The target is the small ribosomal subunit protein bS16 of Yersinia pseudotuberculosis. The site considered here spans strands, loops and a helical surface, and the binder is an antibody Fv with a heavy chain (HC) and a light chain (LC).

Target sequence: MVTIRLARGGAKKRPFYQVVVTDSRNARDGRFIERVGFFNPIASGQAEALRLDLDRIEHWIGLGATVSDRVSVLIKDAKKAA

Starting design: VH: EVQLVQSGAEVKKPGSSVKVSCKASGGNFSLVLISWVRQAPGQGLEWMGAILPGFGDTNYAQKFQGRVTITADESTSTAYMELSSLRSEDTAVYYCARGIIGRPGILYWGQGTLVTVSS VL: NFMLTQPHSVSESPGKTVTISCTRSSGNIGSNWVQWYQQRPGSAPTTVIYEHNKRPSGVPDRFSGSIDSSSNSASLTISGLKTEDEADYYCQSFDDDTLELIFGGGTKLTVL

The two are predicted to dock like this:
Amino acid sequence: MVTIRLARGGAKKRPFYQVVVTDSRNARDGRFIERVGFFNPIASGQAEALRLDLDRIEHWIGLGATVSDRVSVLIKDAKKAA
Amino acid sequence: EVQLVQSGAEVKKPGSSVKVSCKASGGNFSLVLISWVRQAPGQGLEWMGAILPGFGDTNYAQKFQGRVTITADESTSTAYMELSSLRSEDTAVYYCARGIIGRPGILYWGQGTLVTVSS
Amino acid sequence: NFMLTQPHSVSESPGKTVTISCTRSSGNIGSNWVQWYQQRPGSAPTTVIYEHNKRPSGVPDRFSGSIDSSSNSASLTISGLKTEDEADYYCQSFDDDTLELIFGGGTKLTVL
């Protein structure tokens, strides 16, 4: 089962999340098929908080990938801003 | 619509601990900062710390480092703030506050919880 | 951490316009988003401005926010003052080095 989900990146005291396509059985950080975006929950000033490759995300969804609840929220947020 | 409902007022003795809860409804819980802010009688707002509930990342104001613990339970959409080694100076209204996705600001506030520390 | 300095109090008559300042002590006011909170007596704060100049749903358009790089400050402007606007107002920004929310000292607005 292929899943689009968040993976915790960034420094220990500075959170940063990657949006990744993974096999659901290997859903630990650092193992993924493709990186399709990022989310910075504490973006400052003009820094970009969210970037999603919606074309790649739709590609994987079309192949039957599931989308985590957290990523679904981010997709909705990204589409509102477009 | 987003609501933040906090636990009720508490009276505590010096040296004890208090744990205040904050149940969120509506909107997203995991991807926003949940901050705790207190206000002593007649005083301004003082930030204590925050949590990002999705992965449990926390940050505490230096003044409270070592005395405050902020946690979250995603299954109940509830954040908690525990303050230990209470003193009379800790008498205040404690607010939880929900942030903005991708920004370290506050958009929604809880109703506040009065904690009174007296002997 | 930097400080945010607000006047202790301001007053103005109903129907008039008031501006509350918020001056940043070091760094640039534009480096991090500024929020404004209103706190009526005995009530929890509410957000009236976020991201310098945006209003949450339900906040009337007579509330506006701005920043000024030359004075290194933010401003909350309330036009058409009403008696219900009588409250304490706090500005807030973010310290990107310490990852802390920084509040101004608050301003008491009196509507005379």

Numbering is sequential along each chain, and residues without an HC or LC prefix belong to the target. All structures and changes in binding are computed, and none is measured. Each variant is built from and compared with the parent, the best design so far.

## Variant 1: HC N28S + L33P + F55L + LC W33Y

Together, HC N28S + L33P + F55L + LC W33Y leave predicted binding essentially where it was. HC Ser28 only grazes Val73, and HC Pro33 barely reaches Pro41. HC Leu55 keeps Tyr17 but gives up the phenylalanine's contacts with Leu6, Ala7 and Arg8, while LC Tyr33 preserves the hydrogen bond to the Gly45 backbone. Individual effects may be small or may cancel, and none of these mutations is kept.

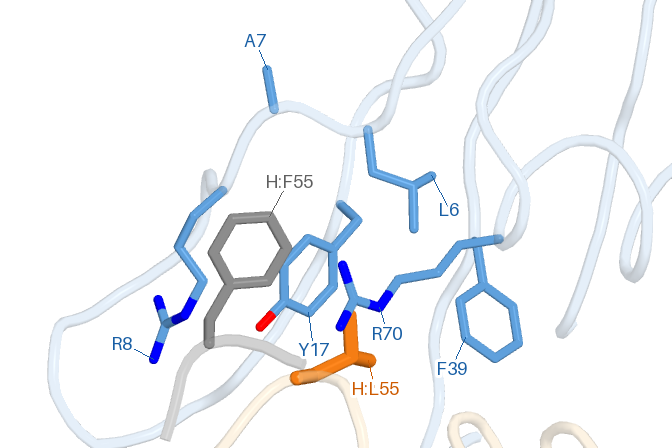
HC F55L is shown with Leu6, Ala7, Arg8 and Tyr17, with the old side chain gray, the new one orange and target residues blue. Only one of the repeated predictions is pictured each time, with dashes for its possible hydrogen bonds; only those that persist from model to model count as bonds in the text.

## Variant 2: LC D96W

Modeling suggests that LC D96W causes a large loss of affinity. In CDR-L3, LC Asp96 forms a salt bridge with Arg14. Tryptophan keeps the backbone hydrogen bond to that residue and lies against Arg14, Ile42 and Ser44, while LC Asp97 takes over the salt bridge. A bulky ring probably suits this polar spot poorly, and the parent stays.

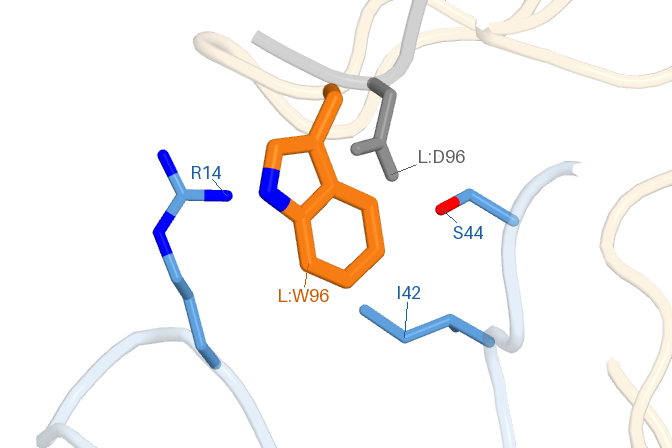
LC D96W is shown with Arg14, Ile42 and Ser44.

## Variant 3: HC L52F + P104V + LC W33T + L99D

With HC L52F + P104V + LC W33T + L99D swapped in, the antibody is predicted to bind far more weakly. HC Phe52 trades Pro15 for Tyr17 and Phe39, and HC Val104 stays against Ile42. LC Thr33 loses the hydrogen bond to Gly45, and LC Asp99 exchanges packing against Arg14 and Ile42 for a salt bridge to Arg14. No single mutation can be blamed, and all are dropped.

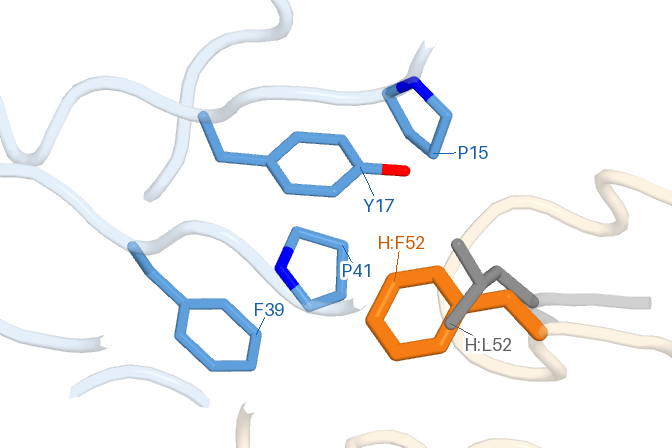
HC L52F is shown with Pro15, Tyr17, Phe39 and Pro41.

## Variant 4: LC D96G

LC D96G is computed to be unfavorable for binding. Glycine retains the backbone hydrogen bond to Arg14 but has no side chain to engage it, and CDR-H3 loses hydrogen bonds to Ala43 and Ala47. The missing polar group and a more flexible loop may both contribute. The parent is unchanged.

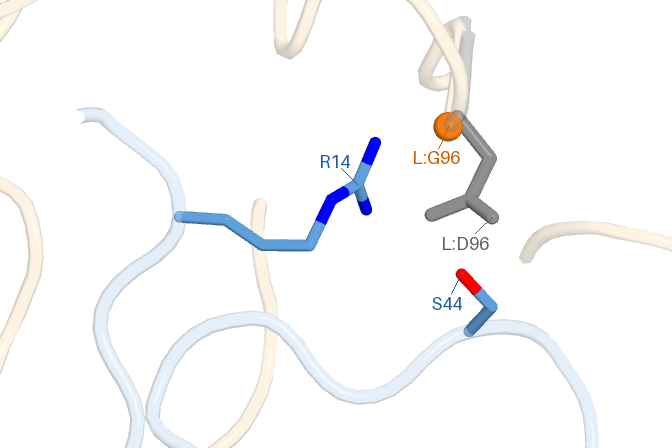
LC D96G is shown with Arg14 and Ser44.

## Variant 5: LC L99V

In the modeled complex, LC L99V is an affinity-neutral change. This CDR-L3 leucine rests against Arg14 and Ile42, whereas the shorter valine only brushes them and Lys13. New light-chain hydrogen bonds to Ser44 and Gln46 may offset the looser fit. Leucine is retained.

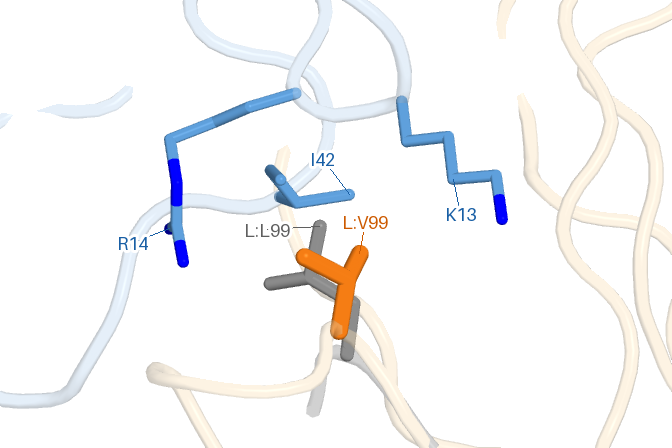
LC L99V is shown with Lys13, Arg14 and Ile42.

## Variant 6: HC F55M

HC F55M nudges predicted binding slightly upward. In CDR-H2, methionine keeps the ring's contacts with Leu6 and Tyr17 but releases Ala7 and Arg8. A flexible hydrophobic chain may settle more easily on these strands, although the contacts alone do not explain the gain. This variant becomes the parent.

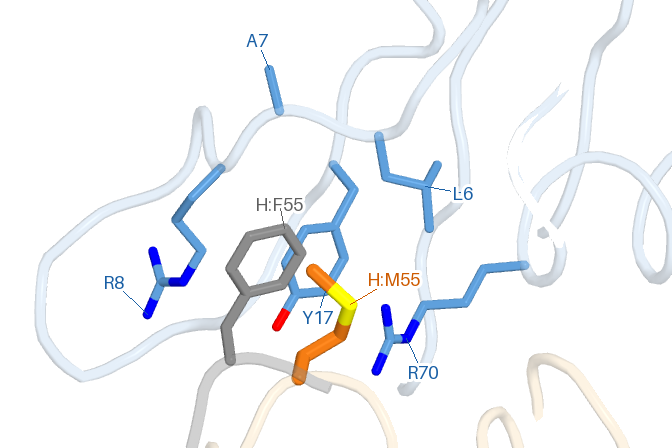
HC F55M is shown with Leu6, Ala7, Arg8 and Tyr17.

## Variant 7: HC L33A

Upon HC L33A, the model indicates a steep fall in affinity. This CDR-H1 leucine only skims Pro41 and Ile42, and alanine makes no lasting contact. HC Leu52 also loses Tyr17, HC Met55 loses Leu6, and HC Gly102 loses its backbone hydrogen bond with Ala43. The leucine, which is retained, may therefore act mainly by supporting neighboring loops.

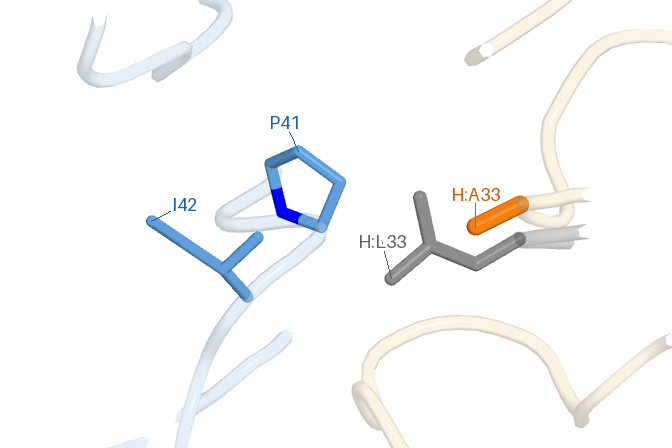
HC L33A is shown with Pro41 and Ile42.

## Variant 8: HC N28Y

Introducing HC N28Y gives a design expected to bind much like the parent. Asparagine and tyrosine both rest on Val73 from CDR-H1, so the larger ring appears to add little against the helix. The mutation is not carried forward.

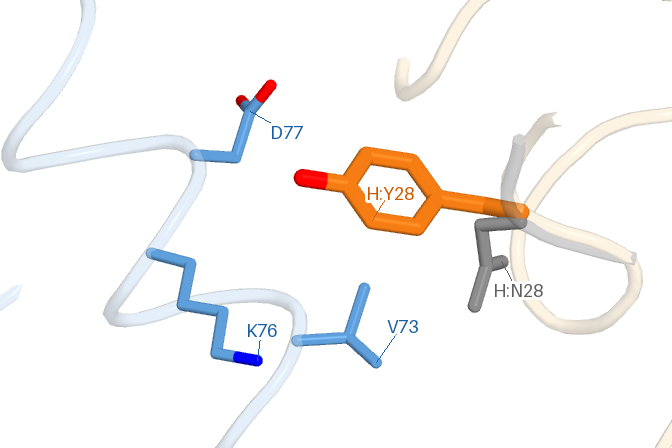
HC N28Y is shown with Val73, Lys76 and Asp77.

## Variant 9: HC L52I + M55W + R103W + LC W33I

The prediction for HC L52I + M55W + R103W + LC W33I is strongly unfavorable. HC Trp55 spreads across Arg8, Gly10, Pro15, Phe16 and Tyr17, HC Ile52 trades Tyr17 for Pro15, and HC Trp103 forms a backbone hydrogen bond with Pro41. However, LC Ile33 scarcely reaches Gly45, and HC Gly54 loses its hydrogen bond to Arg70. The added bulk may displace useful contacts, but the effects cannot be separated. The parent stays.

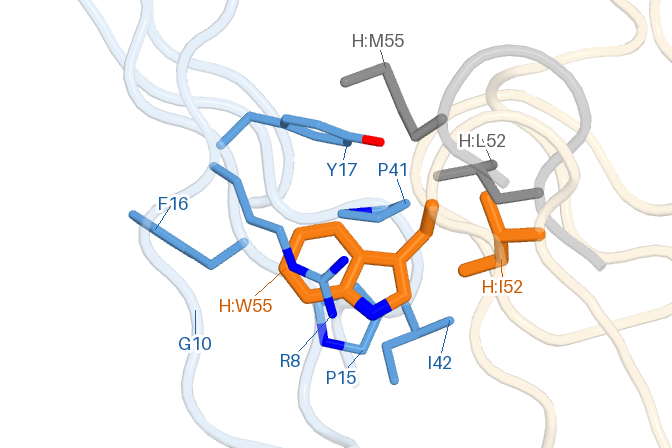
HC M55W + L52I is shown with Arg8, Pro15, Phe16, Tyr17 and Pro41.

## Variant 10: LC N32D

For the computed complex, LC N32D is an affinity-enhancing change. The CDR-L1 asparagine lies loosely beside Ser44 and Gly45, whereas aspartate forms a hydrogen bond to Ser44. LC Ser31 also shifts its backbone hydrogen bond from Ser44 to Gly45. A carboxylate is a strong acceptor and plausibly holds this target loop better. This variant becomes the parent.

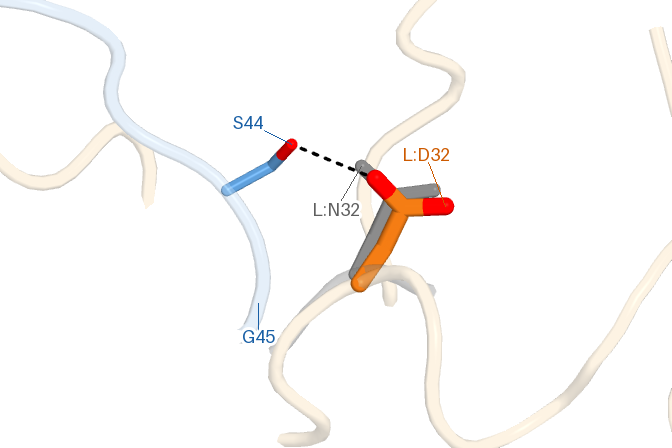
LC N32D is shown with Ser44 and Gly45.

## Variant 11: LC D96N

LC D96N moves predicted binding in neither direction. Asparagine replaces the salt bridge to Arg14 with a hydrogen bond and adds contact with Ser44. Read alongside glycine and tryptophan, this suggests that the position needs a compact polar side chain more than a charge. The parent keeps aspartate.

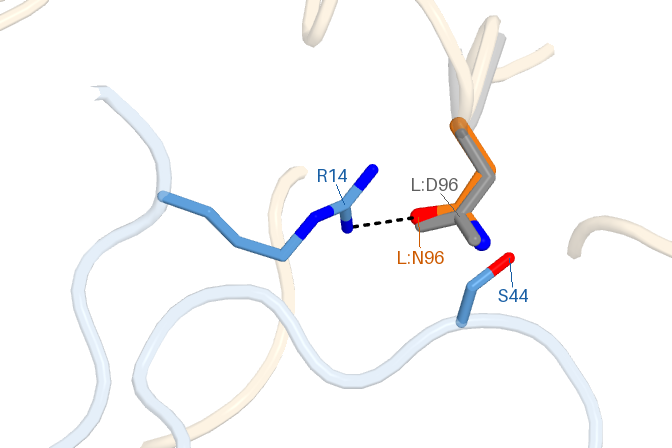
LC D96N is shown with Arg14 and Ser44.

## Variant 12: HC G99Q

Modeling suggests that the binder loses affinity upon HC G99Q. This CDR-H3 glycine has no persistent target contact, and glutamine only grazes Ile42. Meanwhile, HC Ile101 leaves Asp77 and HC Pro104 leaves Ile42, so the new side chain may distort the loop. Glycine is retained.

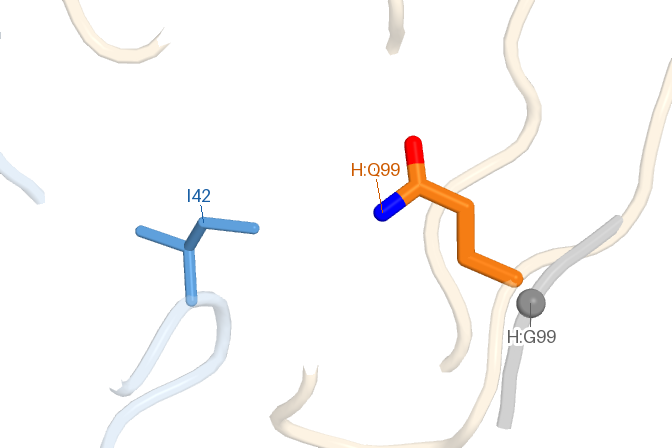
HC G99Q is shown with Ile42.

## Variant 13: LC W33Y

With LC W33Y swapped in, predicted binding ends up about level with the parent. At this framework position, tyrosine loses Ser44 but still covers Gly45 and hydrogen-bonds to its backbone. Either aromatic donor seems adequate, and tryptophan stays.

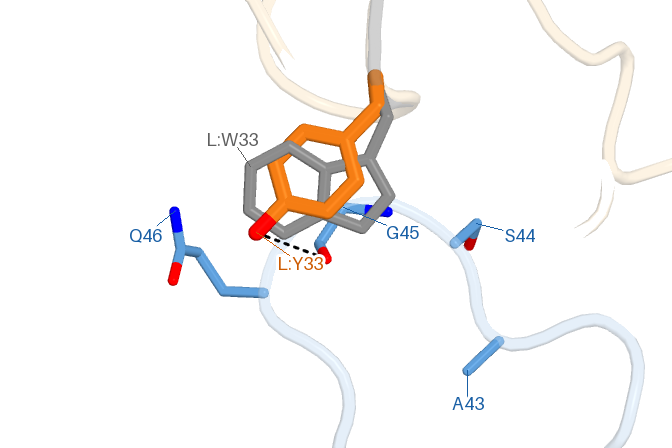
LC W33Y is shown with Ala43, Ser44, Gly45 and Gln46.

## Variant 14: HC M55I

Against this target, HC M55I is predicted to be unfavorable. Isoleucine keeps Tyr17 but loses Leu6, while HC Asp57 leaves Pro15 and LC Asp32 loses its hydrogen bond to Ser44. Because variant 1 gives up Leu6 without a net penalty, branching near the backbone may matter more than that contact. Methionine is retained.

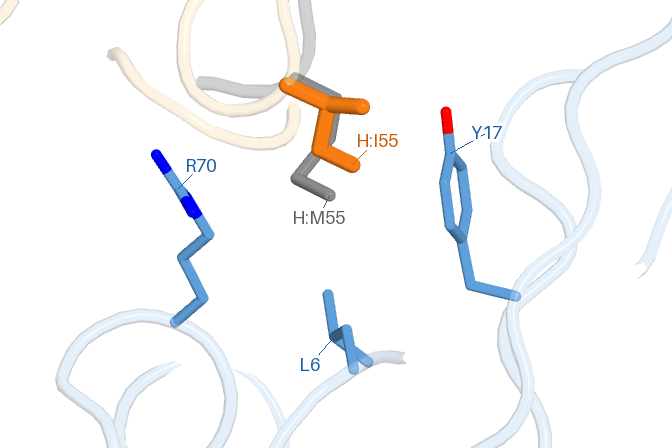
HC M55I is shown with Leu6, Tyr17 and Arg70.

## Variant 15: HC D57E + I101R + LC H52N + D96N

In the modeled complex, HC D57E + I101R + LC H52N + D96N enhances affinity. In CDR-H3, HC Arg101 keeps the isoleucine's contacts with Phe39 and Asp77, reaches Val73 and adds a salt bridge to Asp77. In CDR-H2, the longer HC Glu57 preserves the Arg8 salt bridge and Tyr17 hydrogen bond while adding packing against Tyr17.

LC Asn52, like the CDR-L2 histidine it replaces, makes no stable contact, and LC Asn96 again trades the Arg14 salt bridge for a hydrogen bond. The heavy-chain mutations offer a plausible explanation, but neither is tested alone. The whole set passes into the new parent.

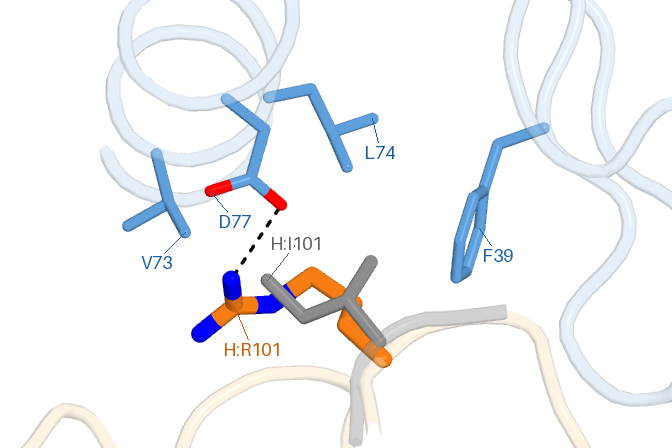
HC I101R is shown with Phe39, Val73, Leu74 and Asp77.

## Variant 16: HC M55L + E57D + LC N52H + N96D

HC M55L + E57D + LC N52H + N96D pushes predicted binding downward. HC Leu55 adds Leu6 to its contacts, LC Asp96 restores the Arg14 salt bridge, and LC His52 remains uninvolved. HC Asp57 and HC Leu52 both lose packing against Tyr17, which may contribute to the decline. Since HC Arg101 is still present, at least one of the mutated positions appears to matter in its own right. The parent stays.

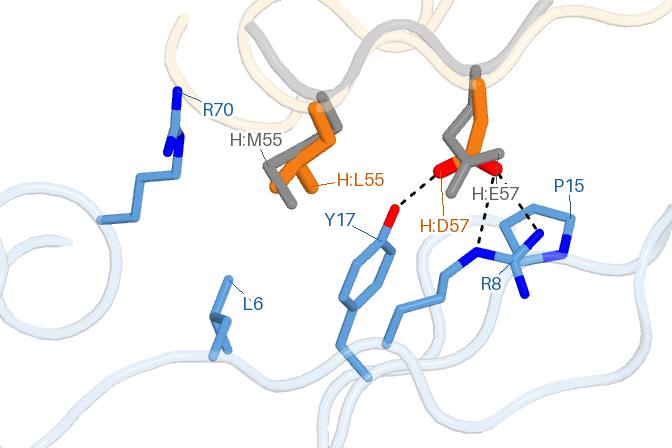
HC E57D + M55L is shown with Leu6, Arg8, Pro15, Tyr17 and Arg70.

## The final design and the target's preferences

The best design is variant 15, which carries HC F55M + D57E + I101R + LC N32D + H52N + D96N. It is predicted to bind far better than the starting design, and its interface is modeled with confidence.

Final design: VH: EVQLVQSGAEVKKPGSSVKVSCKASGGNFSLVLISWVRQAPGQGLEWMGAILPGMGETNYAQKFQGRVTITADESTSTAYMELSSLRSEDTAVYYCARGIRGRPGILYWGQGTLVTVSS VL: NFMLTQPHSVSESPGKTVTISCTRSSGNIGSDWVQWYQQRPGSAPTTVIYENNKRPSGVPDRFSGSIDSSSNSASLTISGLKTEDEADYYCQSFDNDTLELIFGGGTKLTVL

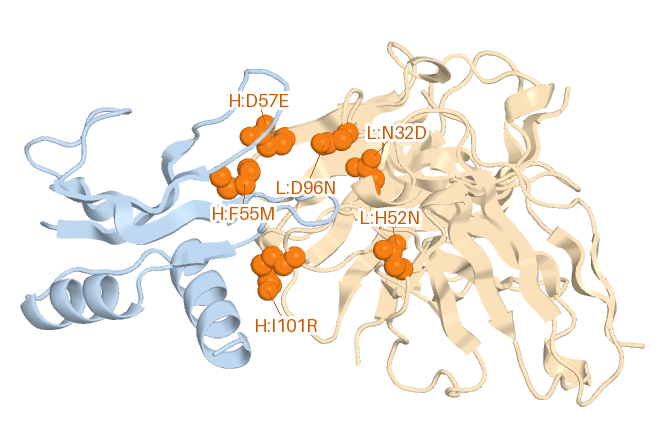
The final complex is shown with the target pale blue, the binder pale orange and side chains that differ from the start as orange spheres.

The predictions favor hydrophobic packing bordered by matched polar groups. HC Leu31, Leu52 and Met55 together cover the target's Leu6, Tyr17, Phe39, Pro41 and Leu74. Around them, HC Glu57 pairs with Arg8, HC Glu74 with Arg70 and HC Arg101 with Asp77, although none of these salt bridges is tested in isolation. Along the target loops, the models prefer an acceptor at LC Asp32 for Ser44 and a compact polar residue at LC position 96 for Arg14. They accept either tryptophan or tyrosine at LC position 33 over Gly45.

The predictions disfavor isoleucine at HC position 55, glycine or tryptophan at LC position 96, trimming HC Leu33 to alanine and enlarging HC Gly99 to glutamine. These last two cases suggest preserving the residues that shape the binding loops, even where they hardly meet the target.